# Designing a minibinder for an iron transporter

The target is an iron transporter from Alphaproteobacteria, possibly just one domain of it.

Target sequence: MPRLHLAAAAFASLALASAASAAEYPIGEPQEGGGLEIAAVYLQPIQMDHEGMMTPAAESDIHLEADIHALGGNPNGLAEGEWAPYLQIGYTLTKKGSDWTAEGKMMPMVANDGPHYGDNVKMDGPGEYHLELSIAPPDGMQFGRHTDPETGVAAWFDAFTKDYDFTFAGTGKKGGY

Starting binder sequence: MSRASRRRRYNRIMRRLIKQLRQFEQLEQQFLENVENHPFSPEERAEYEELFEKQFEEIMEQFERSLERLRRLL

Every structure and binding outcome here is computed, and none has been measured.

## 1. Binder position 65

The first mutant is p.Arg65Lys, in the binder's second helix, where arginine forms a salt bridge with target Glu29. Carrying this swap, the binder is probably weaker than the starting sequence, which remains the working design. The mutant cannot be placed reliably on the target. Lysine keeps the charge, so side-chain shape or hydrogen-bonding geometry may matter here.

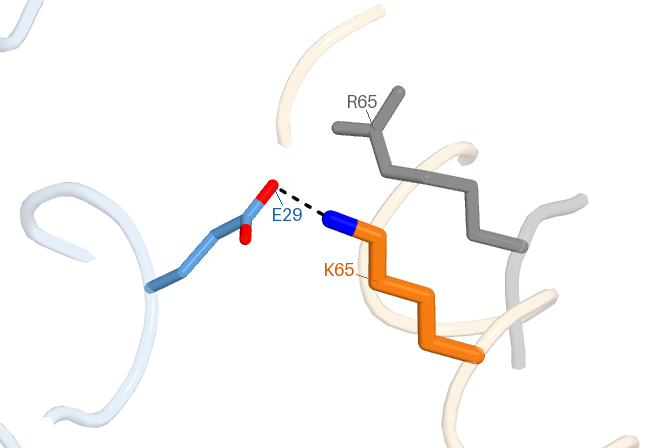
The p.Arg65Lys swap beside target Glu29, with the old side chain gray, the new one orange and target residues blue. These views use one predicted model apiece and draw its polar contacts as dashes; the text counts only contacts that most of the models share.

## 2. Binder position 33

The swap p.Glu33Asp shortens a first-helix residue that has no lasting contact with the target. Here it raises predicted binding and is kept. Aspartate makes no lasting contact either, and binder Glu25 stops packing against target Ala15. The contacts do not explain the gain.

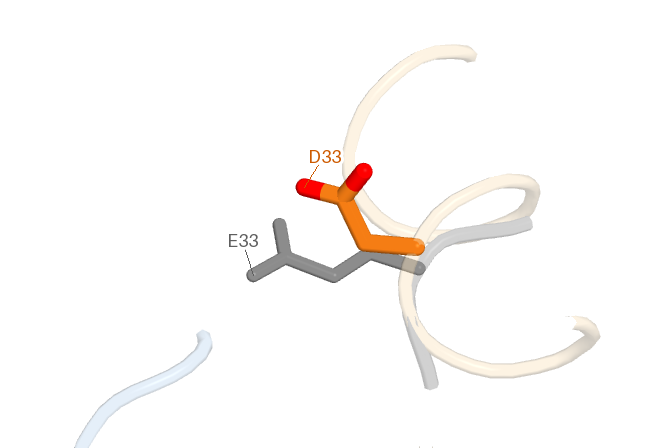
The p.Glu33Asp swap, with no target residue near enough to draw.

## 3. Binder positions 26 and 65

This mutant pairs p.Gln26Asn with p.Arg65His. Gln26, in the first helix, rests on target Ala23 and hydrogen-bonds to the backbone of target Glu24, while Arg65 pairs with target Glu29. The predicted outcome, relative to the working design, is a gain, and both swaps go forward.

Asn26 preserves both contacts, His65 hydrogen-bonds to and packs against Glu29, and binder Lys54 picks up target Thr167. A salt bridge at 65 seems dispensable, though neither swap can be credited alone.

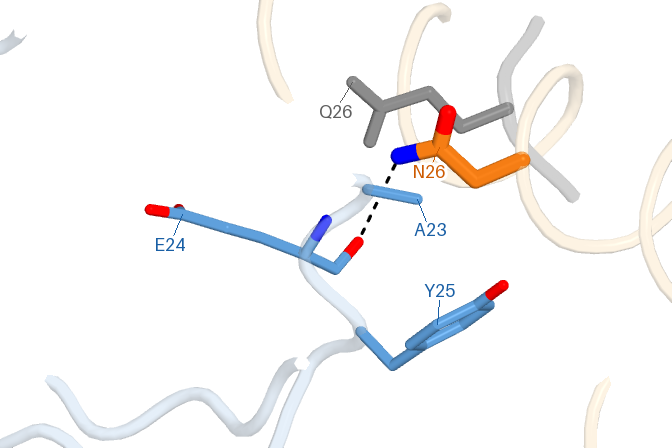
The p.Gln26Asn swap with target Ala23, Glu24 and Tyr25.

## 4. Binder position 48

In the second helix, p.Tyr48Val replaces a ring that lies against target Ala169 and Tyr177. With this swap, the binder is probably much weaker than the working design, so tyrosine stays. No reliable bound arrangement emerges. Valine is likely too small to cover the same surface.

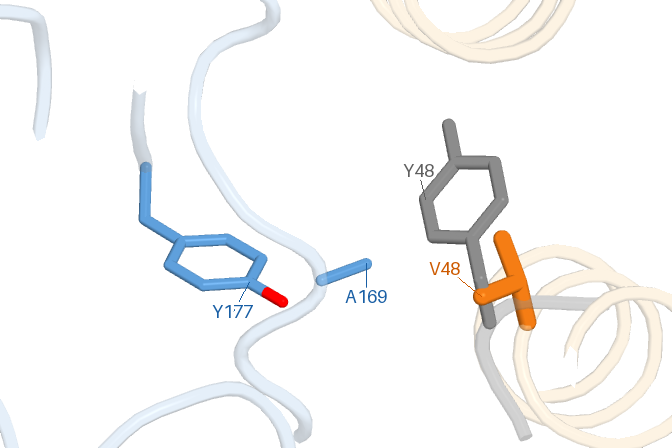
The p.Tyr48Val swap with target Ala169 and Tyr177.

## 5. Binder position 34

Next comes p.Asn34His, late in the first helix, where asparagine only grazes target Gly175 and Tyr177. Here the swap sharply lowers predicted binding and is dropped.

Histidine packs against Tyr177, and binder Gln30 gains a hydrogen bond to the backbone of target Ala169. However, binder His38 and Phe40 both lose Tyr177, and binder Leu21 loses target Leu14. The new ring may displace better partners for that tyrosine.

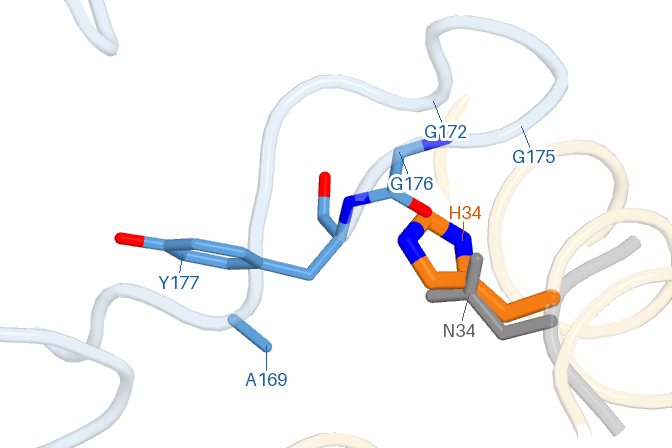
The p.Asn34His swap with target Ala169, Gly172, Gly175, Gly176 and Tyr177.

## 6. Binder position 26

The swap p.Asn26Phe replaces the amide that touches target Ala23 and bonds to the backbone of target Glu24. Against the working design, the computed result is a loss, and asparagine stays.

Phenylalanine packs on target Ala23 and Tyr25 but cannot make the hydrogen bond. Elsewhere, binder Leu21 gains target Phe11 and binder Tyr48 loses target Ala169. Glutamine and asparagine both make the backbone bond, which may be worth more than extra packing.

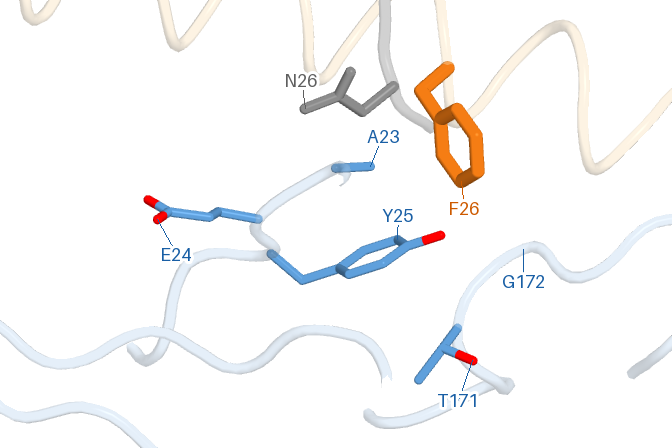
The p.Asn26Phe swap with target Ala23, Glu24, Tyr25, Thr171 and Gly172.

## 7. Binder position 30

One helical turn along, p.Gln30Leu changes a residue that currently leans on target Tyr25. Carrying it, the binder is probably stronger, and this mutant becomes the working design.

Leucine keeps Tyr25 and adds target Ala169, Gly170 and Thr171. A nonpolar side chain likely fits well between the aromatic ring and these small loop residues, even though binder Leu51 loses Ala169 and binder Lys54 loses target Thr167.

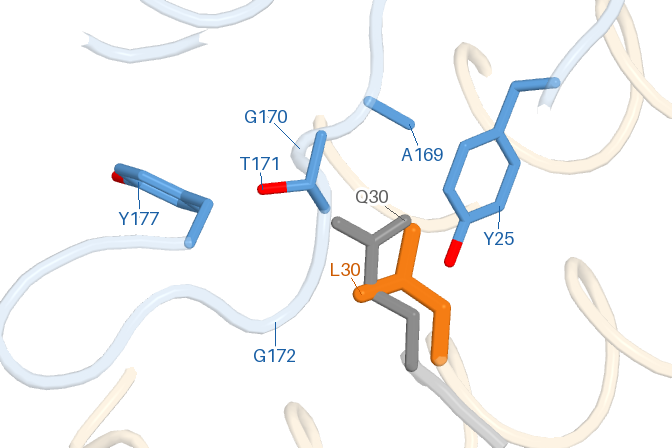
The p.Gln30Leu swap with target Tyr25, Ala169, Gly170, Thr171, Gly172 and Tyr177.

## 8. Binder position 48

The mutant p.Tyr48Leu changes the tyrosine that now packs against target Tyr177. Here the swap lowers predicted binding and is set aside. Leucine finds no consistent partner, and binder Glu25 loses a hydrogen bond to target Ser18. Taken with the valine result, this suggests that tyrosine's reach or flat ring matters more than hydrophobicity alone.

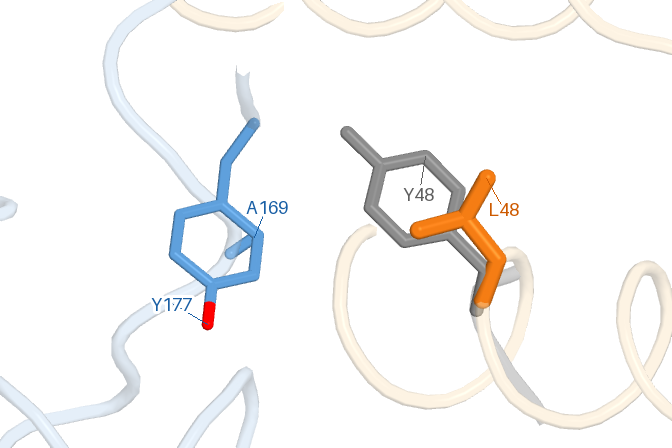
The p.Tyr48Leu swap with target Ala169 and Tyr177.

## 9. Binder position 65

The swap p.His65Asp replaces the histidine that bonds to and packs against target Glu29. Compared with the working design, the predicted outcome is a large loss, so histidine remains. Aspartate puts a negative charge beside Glu29, and repulsion is the likely cost. Binder Phe31 also loses target Leu4.

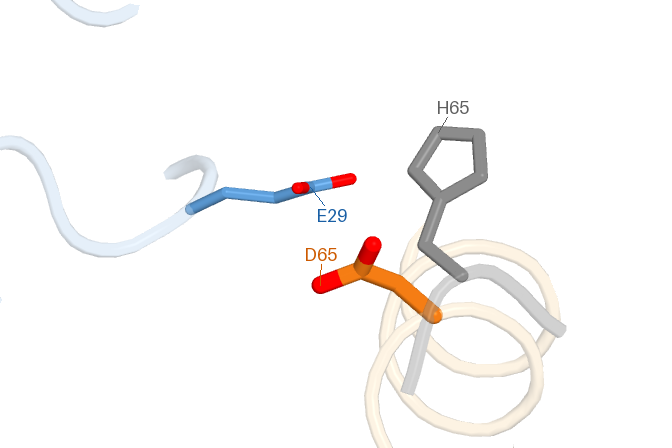
The p.His65Asp swap beside target Glu29.

## 10. Binder positions 27, 31 and 37

This mutant combines p.Leu27Val, p.Phe31Tyr and p.Asn37Asp. In the first helix, Leu27 just brushes target Tyr25, and Phe31 rests on target Met1 and Leu4. Asn37, in the connecting loop, has no regular partner. Carrying all three, the binder is probably stronger than the working design, and all are adopted.

Val27 packs against Tyr25, while Tyr31 and Asp37 hold no stable contact. Binder Gln62 gains packing on target Gly28, but binder Glu28 and Phe56 lose target Ala8 and Ala7, respectively. A closer fit at Tyr25 may help, although the swaps' effects cannot be separated.

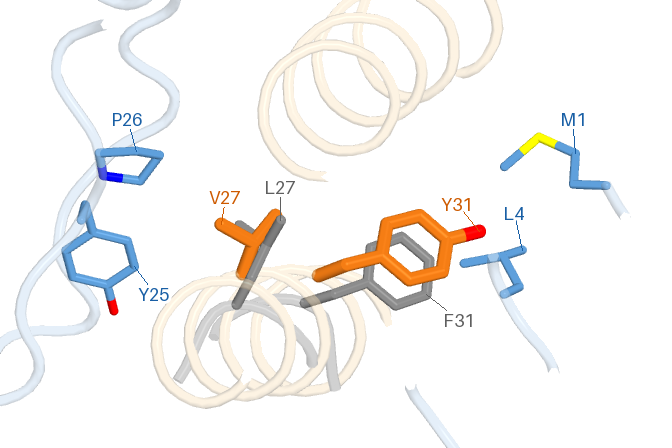
The p.Phe31Tyr and p.Leu27Val swaps with target Met1, Leu4, Tyr25 and Pro26.

## 11. Binder positions 12, 19 and 60

Here the swaps are p.Arg12Lys, p.Lys19Glu and p.Met60Leu. In the first helix, Arg12 forms a salt bridge with target Glu37, and Lys19 with target Glu24 and Asp67. Met60, in the second, touches target Ala7. Together the swaps keep predicted binding about steady and are not adopted.

Lys12 retains its bridge, Glu19 sits near the like-charged Glu24, and Leu60 only skims target Leu4. The binder shifts, with its Arg8 losing packing on target Glu80 and its Phe24 on target Phe11. The contacts do not explain why this costs so little.

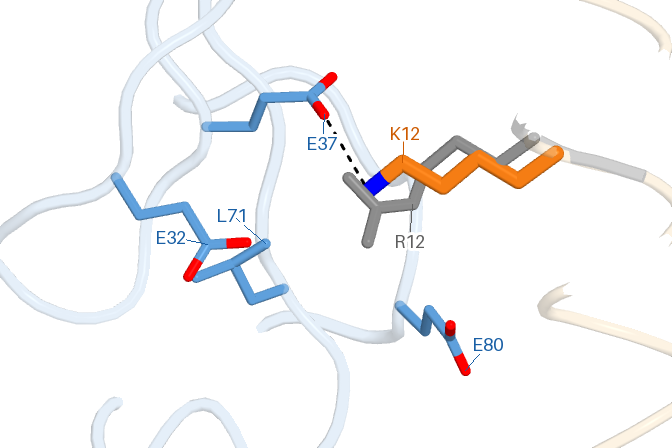
The p.Arg12Lys swap with target Glu32, Glu37, Leu71 and Glu80.

## 12. Binder position 19

The swap p.Lys19Arg changes the lysine that bridges to target Glu24 and Asp67. Relative to the working design, the computed outcome is a wash, and lysine stays. Arginine makes the same two salt bridges. Since the mutant containing Glu19 also holds level, this position appears tolerant.

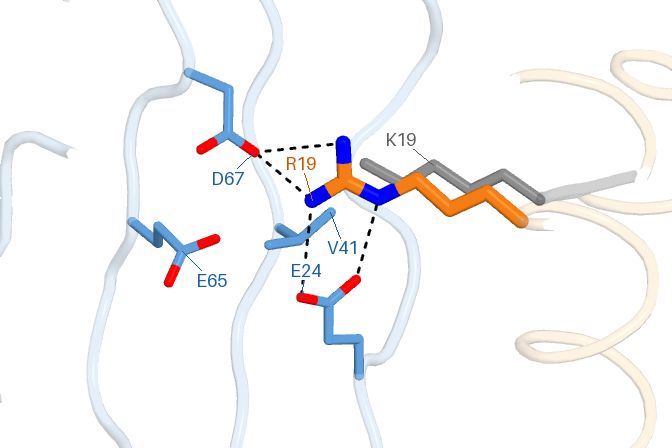
The p.Lys19Arg swap with target Glu24, Val41, Glu65 and Asp67.

## 13. Binder position 51

In the second helix, p.Leu51Glu replaces a leucine lying on target Pro126, Gly127 and Thr167. With it, the binder is probably far weaker than the working design, so leucine is retained. Glutamate keeps Gly127 and Thr167 but loses Pro126. It likely pays for bringing a charge, with no opposite charge to meet it, onto a patch suited to nonpolar packing.

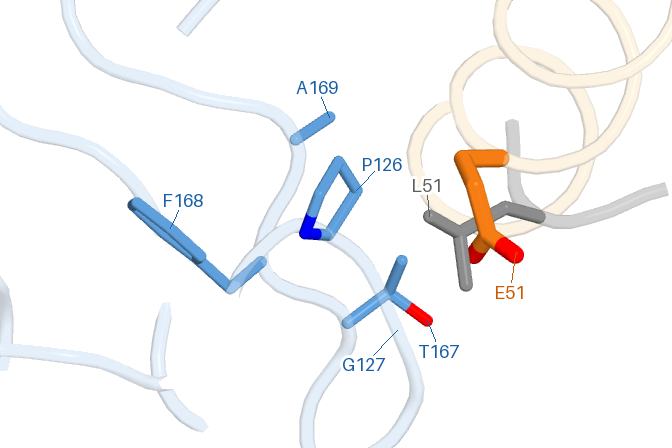
The p.Leu51Glu swap with target Pro126, Gly127, Thr167, Phe168 and Ala169.

## 14. Binder position 50

Next door, p.Glu50Arg reverses the charge of a residue with no persistent target contact. Here the swap raises predicted binding and joins the working design. Arginine forms a salt bridge with target Glu128, and binder Arg12 gains one with target Glu32. Offering an acidic neighbor a positive partner plausibly explains the gain.

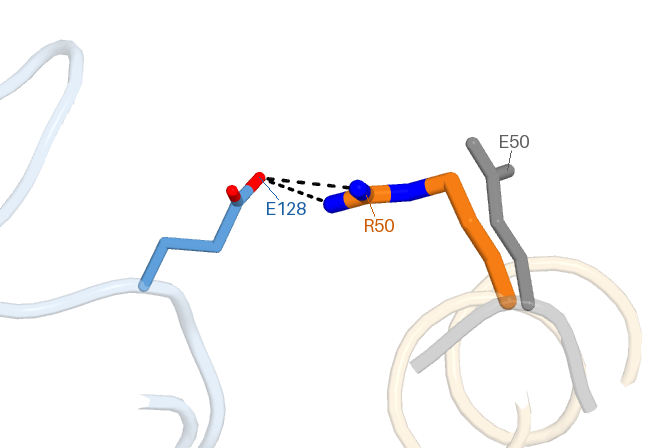
The p.Glu50Arg swap beside target Glu128.

## 15. Binder position 62

The swap p.Gln62Val changes a second-helix glutamine that packs on target Gly28 and Glu29 and hydrogen-bonds to the Gly28 backbone. Against the working design, the predicted outcome is a large loss, and glutamine stays.

Valine touches target Pro26 and Gly28 but cannot form that bond, and the binder shifts. Its Arg8, Arg12 and Arg16 find new contacts, but Arg12 loses target Glu32, Arg16 loses target Pro30, and Gln23 loses target Pro26. The backbone bond may help hold the whole binder in register.

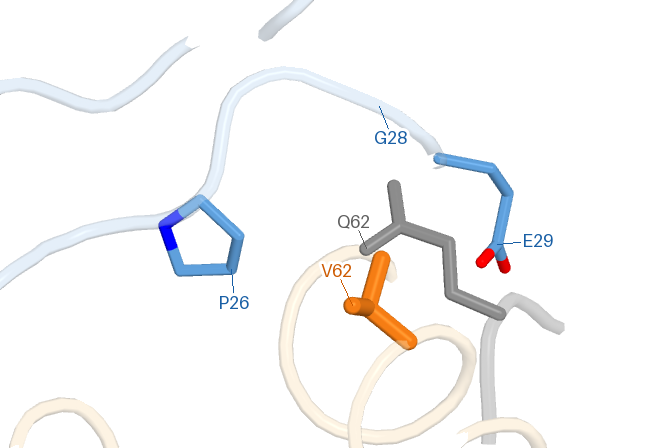
The p.Gln62Val swap with target Pro26, Gly28 and Glu29.

## The resulting binder

The best design overall is mutant 14, which carries p.Gln26Asn, p.Leu27Val, p.Gln30Leu, p.Phe31Tyr, p.Glu33Asp, p.Asn37Asp, p.Glu50Arg and p.Arg65His. It is predicted to bind far better than the starting sequence, with a confidently modelled interface.

Final binder sequence: MSRASRRRRYNRIMRRLIKQLRQFENVEQLYLDNVEDHPFSPEERAEYERLFEKQFEEIMEQFEHSLERLRRLL

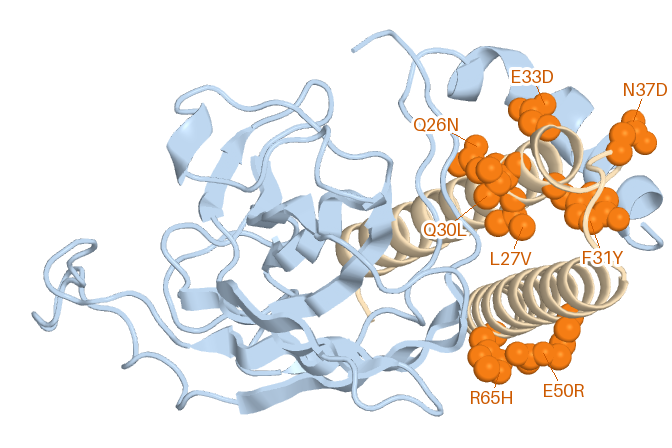
The whole final complex, with the target pale blue, the binder pale orange and side chains that differ from the start as orange spheres.

## What this target wants

The predictions favor nonpolar packing in two places: binder Val27 and Leu30 against target Tyr25, and binder Leu51 against target Pro126, Gly127 and Thr167. They also favor tyrosine at binder position 48, which ends up against Pro126.

Hydrogen bonds to the target's backbone appear to anchor the binder, so amides suit its positions 26 and 62. Binder Gln55 and Glu58 bond to the backbone of target Thr167, though neither is varied. Around the acidic residues, the predictions favor binder Arg50 facing target Glu128 and binder His65 facing target Glu29. Binder Arg8 and Arg12 add further salt bridges.

On the binder, the predictions argue against acids at 51 or 65, lysine at 65, histidine at 34, smaller aliphatic residues at 48, and nonpolar replacements that give up the backbone bonds at 26 or 62.